# Designing a minibinder for acylphosphatase

The target is acylphosphatase from *Mesorhizobium japonicum*.

Target sequence: MNDRKRAVQARVYGRVQGVGYRIWTRSEAAGLGLVGWVRNERDGSVTAWLAGADAAVSAMIERLRQGPAGASVSRVEVEEIETWTAPGDFRIVA

Starting binder sequence: MMDVTLFDESHLPVSRAEVRRRMLAQFERVLAELERRGVSEEDLDRFRFRFKNLLDAVQYLLANGPQSPESGDFKAIAREEREFRAFIRRLLR

Predicted structure:
Amino acid sequence: MNDRKRAVQARVYGRVQGVGYRIWTRSEAAGLGLVGWVRNERDGSVTAWLAGADAAVSAMIERLRQGPAGASVSRVEVEEIETWTAPGDFRIVA
Amino acid sequence: MMDVTLFDESHLPVSRAEVRRRMLAQFERVLAELERRGVSEEDLDRFRFRFKNLLDAVQYLLANGPQSPESGDFKAIAREEREFRAFIRRLLR
């Protein structure tokens, strides 16, 4: 390959706010060469938008299911994104 | 003009506990001013939510190893703090 480029939006449920999930997510995603963003939602969930090499995106999804120490992830919902423009970095969004 | 800075590079050599105390003190000062100005309950809830998120990120940053203003984690938090300050200033207009 030609590593296939891929984008997903993941919604992470559980005890995932107040445990450093967003900063941990940015650090992990940057280490995998991914771009995108992560945001806390008002319902207590976390949303991560991820783009990059297919293998890196898949690895990041598995990391999100684990989360940092202190997190308790109950569910991760993943949606494939068909049309997208890559942002320049990985950001934490308020 | 009110200083609404909640966290910046001057906090890096200060202990994690002291950073938390300073951030909470500043949060209380800003909250009191927003309440005095009659800011809507919806905007007060957004203010509290964004503060909680920033505090969590800062506490995680400080707990997880040596930090410098040049680290990616610090830069991400500094950006979040700048955007939060802009939000607060809009409410104070």
């Amino acid at each position: 390959m030609n590593d296939r480029k891929r984008a997903v939006q993941a919604r992470v449920y559980g005890r995932v706010q107040g445990v450093g999930y967003r900063i941990w997510t940015r650090s992990e995603a940057a280490g995998l060469g991914l771009v995108g963003w992560v945001r806390n939602e008002r319902d207590g969930s976390v949303t991560a938008w991820l783009a990059g090499a297919d293998a890196a995106v898949s690895a990041m999804i598995e990391r999100l299911r684990q989360g940092p120490a202190g997190a308790s992830v109950s569910r991760v919902e993943v949606e494939e994104i068909e049309t997208w423009t890559a942002p320049g970095d990985f950001r934490i969004v308020a | 003009m009110m200083d609404v800075t909640l966290f910046d590079e001057s906090h890096l050599p200060v202990s994690r506990a002291e950073v938390r105390r300073r951030m909470l003190a500043q949060f209380e000062r800003v909250l009191a001013e927003l309440e005095r100005r009659g800011v809507s309950e919806e905007d007060l809830d957004r203010f509290r939510f964004r503060f909680k998120n920033l505090l969590d990120a800062v506490q995680y940053l400080l707990a997880n190893g040596p930090q410098s203003p040049e680290s990616g984690d610090f830069k991400a938090i500094a950006r979040e703090e700048r955007e939060f300050r802009a939000f607060i200033r809009r409410l104070l207009r």

Every structure and every verdict on binding here comes from a computed prediction, not a measurement.

## The contact face of binder helices 2 and 3

Trial 1. What does F49Q, in helix 2 of the binder, do to the starting design?

Prediction: The modelled interface deteriorates sharply. Binder F49 rests against target N40, E41 and R42, and with glutamine there the binder cannot be placed reliably. Although those neighbours are polar, they probably favor a broad ring lying across them. The starting design remains the running best.

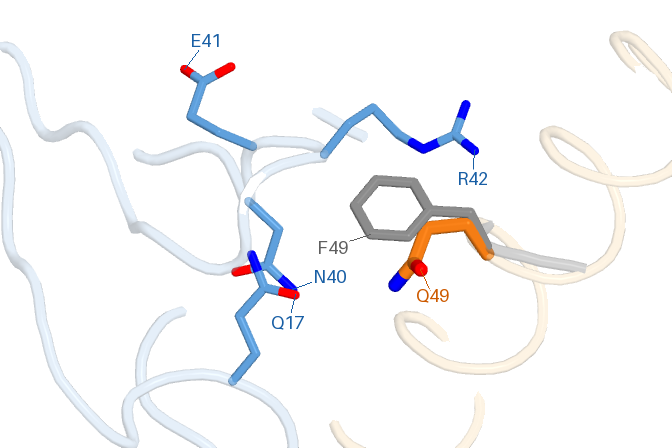
F49Q overlaid on the earlier pose, with the old side chain gray, the new one orange, and target Q17, N40, E41 and R42 blue. These views use one predicted model apiece and draw its polar contacts as dashes; the text counts only contacts that most of the models share.

Trial 2. How does I77Y, in helix 3, fare?

Prediction: This is expected to be a much weaker binder, and it is dropped. Binder I77 makes a hydrophobic contact with target I23, while the variant has no dependable binding position. Tyrosine may be too bulky or polar for that space.

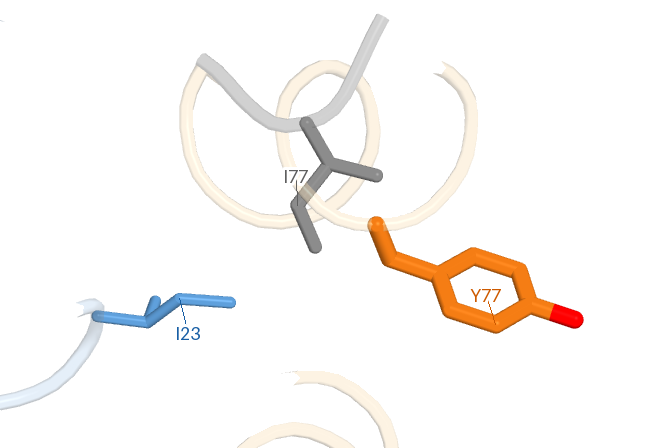
I77Y beside target I23.

Trial 3. What follows from Y60I, in helix 2?

Prediction: The modelled interface deteriorates greatly, so tyrosine stays. Binder Y60 lies against target G20 and I23, where a loop meets a helix. The variant's placement is uncertain, perhaps because a short, branched side chain cannot cover the same surface.

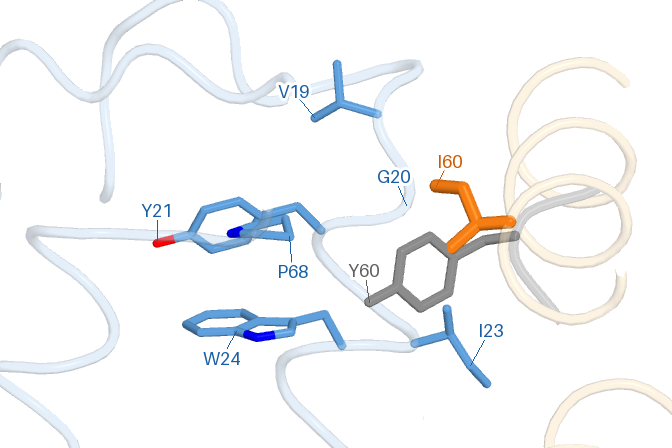
Y60I overlaid on the earlier pose, with target V19, G20, Y21, I23, W24 and P68.

Trial 4. What happens when helix 2 takes both F49S and D56I?

Prediction: Much weaker binding is expected, and neither mutation is kept. Besides removing the ring at 49, the pair replaces binder D56, which touches target G18 and hydrogen-bonds to the backbone of target V19 and G20. An isoleucine side chain cannot make those bonds. No convincing complex emerges, and either mutation could be responsible.

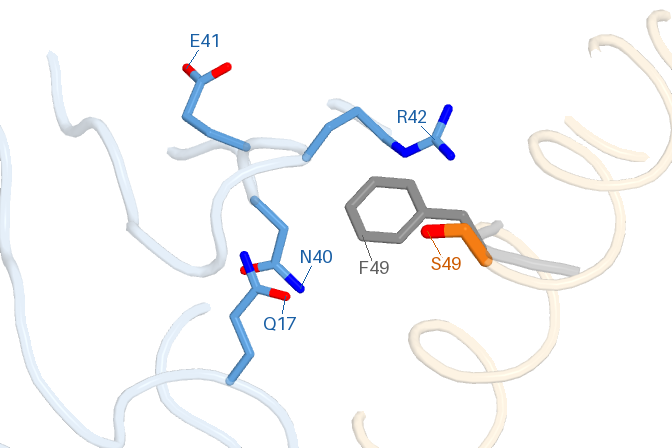
F49S overlaid on the earlier pose, with target Q17, N40, E41 and R42.

Trial 5. How does F49Y fare alongside D73L in helix 3?

Prediction: Together they make the modelled interface deteriorate severely, and both are discarded. Binder D73 touches target I23 and forms a salt bridge with target R26, which leucine cannot reproduce. Tyrosine keeps the ring at 49 but adds a hydroxyl. The new contacts are uncertain, and the two effects cannot be separated.

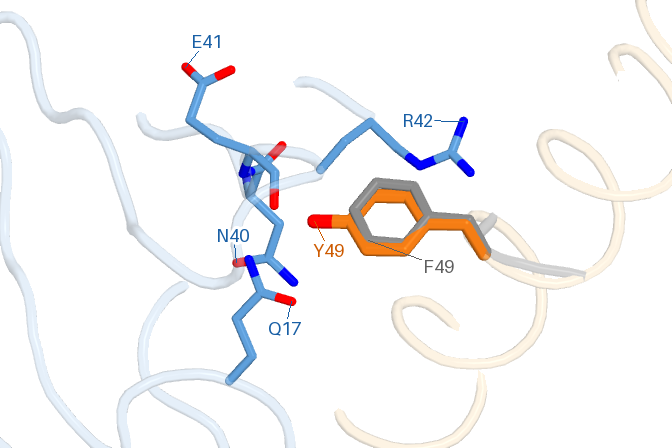
F49Y overlaid on the earlier pose, with target Q17, N40, E41 and R42.

Trial 6. And F49Y with R50F, its neighbour in helix 2?

Prediction: A far weaker binder is expected, leaving the running best unchanged. Binder R50 leans on target A94, the last residue of that chain, and a rigid ring may fit there less well than flexible arginine. The variant finds no reliable placement. Both designs containing F49Y fare poorly, but neither isolates it.

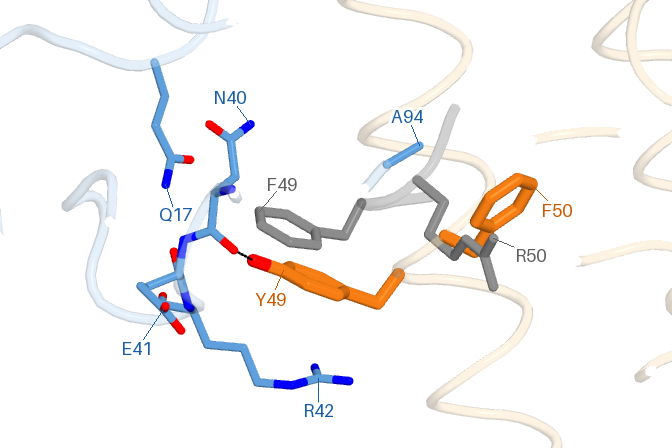
F49Y and R50F with target Q17, N40, E41, R42 and A94.

## The edge near target R42

Trial 7. What is the effect of D45G, earlier in helix 2?

Prediction: The modelled interface deteriorates, so aspartate stays. Binder position 45 only grazes target R42 before and after, and binder N53 gains a contact with target R22. These contacts do not explain the loss, though glycine may make the helix less stable.

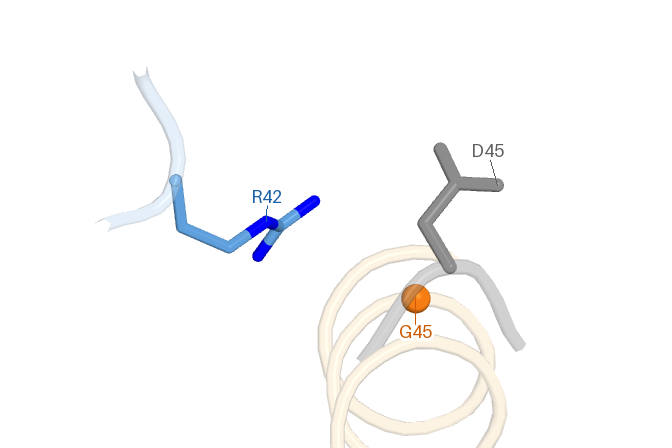
D45G beside target R42.

Trial 8. What about R46E, one position along?

Prediction: The modelled interface improves greatly. Binder R46 hardly reaches target R42, whereas E46 forms a salt bridge with it. Replacing a like charge with an opposite one plausibly secures this edge. Binder Y60 also gains a contact with target P68. The R46E design becomes the running best.

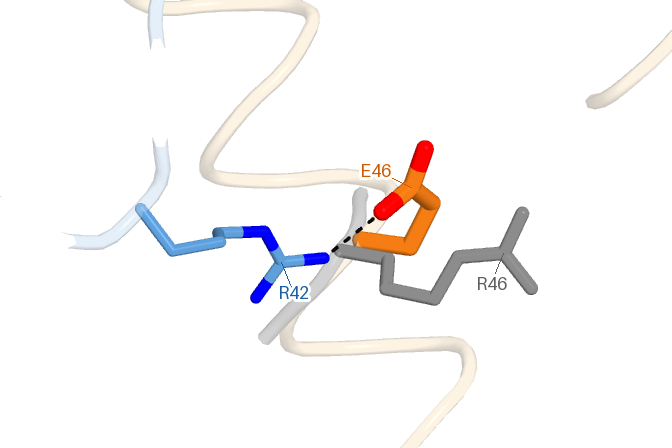
R46E beside target R42.

## Around the target helix

Trial 9. With E46 in place, what does D73A do?

Prediction: The result is expected to be a much weaker binder and is set aside. Alanine loses the salt bridge to target R26 and only brushes that residue and target I23. Binder Y60 also loses target P68. New contacts, from binder A57 to target I23 and binder E80 to target A94, do not compensate, which suggests that the charge pair matters.

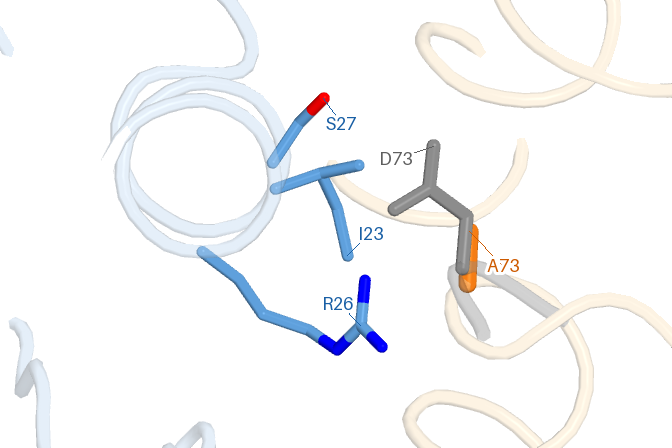
D73A with target I23, R26 and S27.

Trial 10. How do Y60Q and I77L fare together?

Prediction: The modelled interface deteriorates steeply, and neither is carried forward. In the running best, binder Y60 covers target G20, I23, W24 and P68, while binder I77 also meets target I23. The variant cannot be positioned with confidence. Losing the ring is a likely cause, given Y60I, but leucine's different shape may contribute.

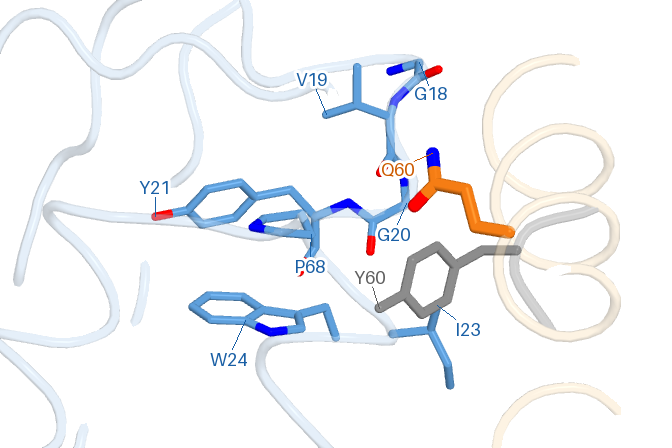
Y60Q overlaid on the earlier pose, with target G18, V19, G20, Y21, I23, W24 and P68.

Trial 11. What comes of A57W in helix 2 plus R79D in helix 3?

Prediction: Binding is expected to be far weaker, so the running best stands. Binder A57 sits at the fringe of target R22 and I23, where tryptophan may not fit. Binder R79 lies against the like-charged target R91 but forms a salt bridge with target D89, which aspartate would tend to repel. There is no trustworthy complex to distinguish these explanations.

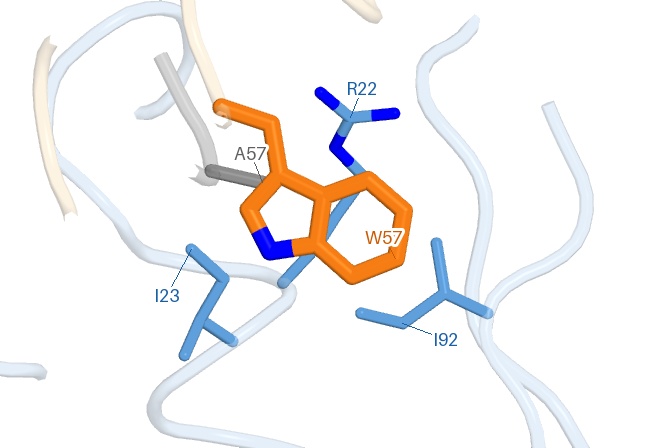
A57W with target R22, I23 and I92.

## Along binder helix 2

Trial 12. What does R50V change?

Prediction: It is expected to give a weaker binder, and arginine is retained. Valine still touches target A94, and some packing is gained elsewhere. However, binder D56 loses its hydrogen bonds to the backbone of target V19 and G20, and binder Y60 loses target W24. The cost therefore seems to arise away from the mutation itself.

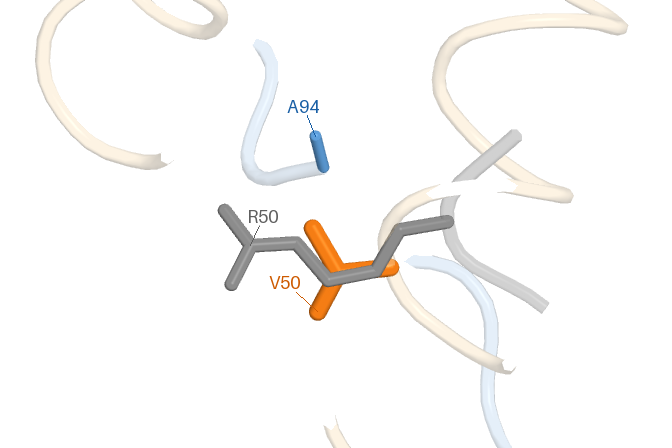
R50V beside target A94.

Trial 13. How does the design respond to Y60L?

Prediction: Its modelled interface deteriorates markedly, and the mutation is dropped. Tyrosine spans target G20, I23, W24 and P68, while leucine leaves the binding position unresolved. Taken with Y60I, this suggests that hydrophobicity alone cannot replace tyrosine's reach, flat ring or hydroxyl.

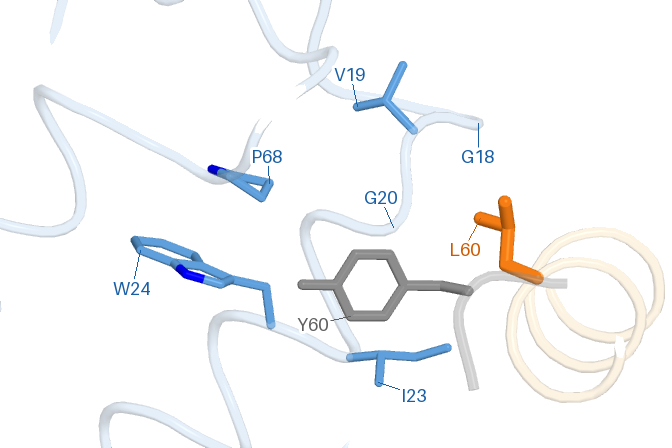
Y60L with target G18, V19, G20, I23, W24 and P68.

Trial 14. What results from combining F49I with D73N?

Prediction: This pair is expected to make a much weaker binder and is not kept. Isoleucine removes the ring beside target N40 and R42. Asparagine resembles aspartate in shape but lacks the charge for a salt bridge to target R26. No reliable arrangement is found, and the earlier F49Q and D73A results make both mutations suspect.

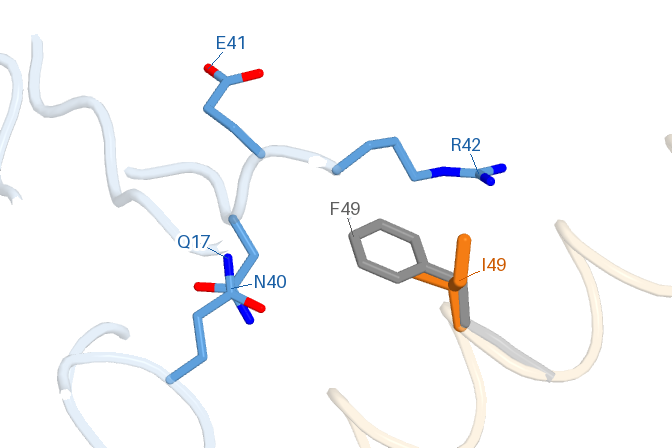
F49I overlaid on the earlier pose, with target Q17, N40, E41 and R42.

## Where the target loop meets its helix

Trial 15. What do A57D in helix 2 and A78M in helix 3 do together?

Prediction: The modelled interface improves, and both mutations join R46E in the running best. Where alanine made only glancing contact, binder D57 nestles against target R22 and I23, forming a salt bridge with the former and a hydrogen bond to the latter's backbone.

Elsewhere, binder D56 gains packing against target V19, the backbone of binder G72 hydrogen-bonds to target R26, and binder A76 trades target I92 for R26. Position 78 has no consistent target contact before or after, so D57 is the likelier contributor, although no variant isolates it.

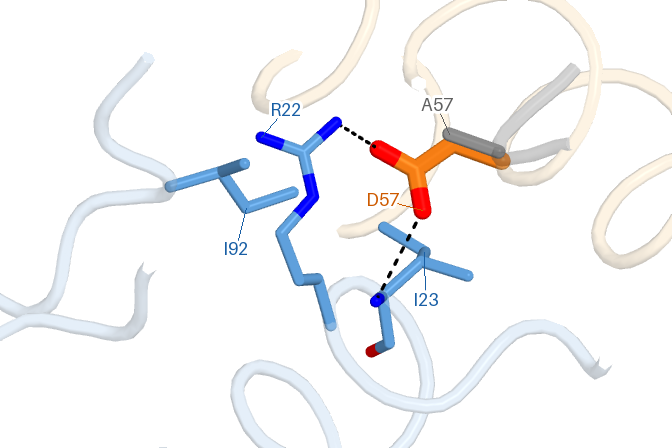
A57D with target R22, I23 and I92.

Trial 16. How does the running best respond to D56Y with R79L?

Prediction: It is expected to become a far weaker binder, so both mutations are rejected. Binder Y56 still touches target G18 but lacks aspartate's hydrogen bonds to the backbone of target G18, V19 and G20. Binder L79 loses the salt bridge to target D89 and scarcely meets target R91. Binder D57 and Y60 also lose contacts. The missing polar interactions probably matter, but each mutation's share is unknown.

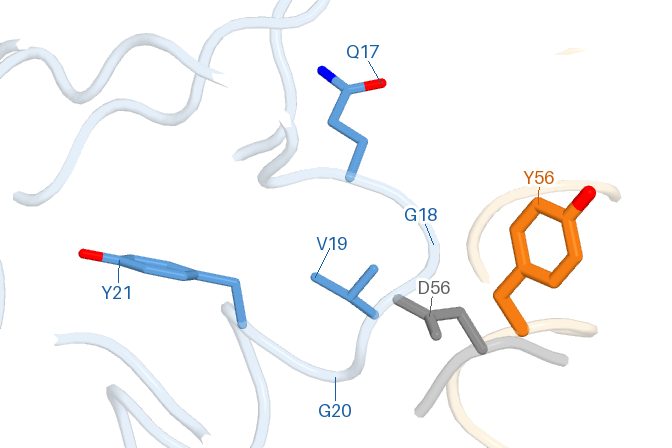
D56Y with target Q17, G18, V19, G20 and Y21.

## The whole interface

The overall best design, from trial 15, carries R46E, A57D and A78M. Its interface is modelled with confidence, and it is expected to be a much stronger binder than the starting design.

Final binder sequence: MMDVTLFDESHLPVSRAEVRRRMLAQFERVLAELERRGVSEEDLDEFRFRFKNLLDDVQYLLANGPQSPESGDFKAIMREEREFRAFIRRLLR

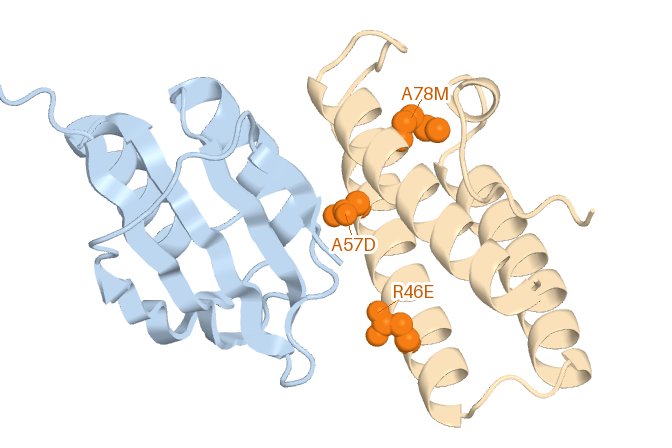
The final complex, with the target pale blue, the binder pale orange and the side chains changed by R46E, A57D and A78M as orange spheres.

## What this target wants from a binder

The predictions favor acidic binder side chains facing the target's arginines: E46 for target R42, D57 and E80 for target R22, D73 for target R26, and E83 for target R91. Single mutations support positions 46 and 73, whereas D57 arrives with a partner and E80 and E83 are never varied. Binder D56 and N53 add hydrogen bonds, to the target's G18–G20 backbone and to target N40 and R22 respectively.

For packing, the predictions favor binder F49 over target N40 and R42, binder Y60 across target G20, I23, W24 and P68, and binder I77 against target I23. They also favor keeping binder R50 and, less certainly, R79, which pairs with target D89.

They argue against removing the binder's rings at 49 and 60, neutralizing 73, or placing tyrosine at 77 or glycine at 45. Isoleucine or tyrosine at 56 and tryptophan at 57 also look unfavorable, though that evidence comes only from paired mutations.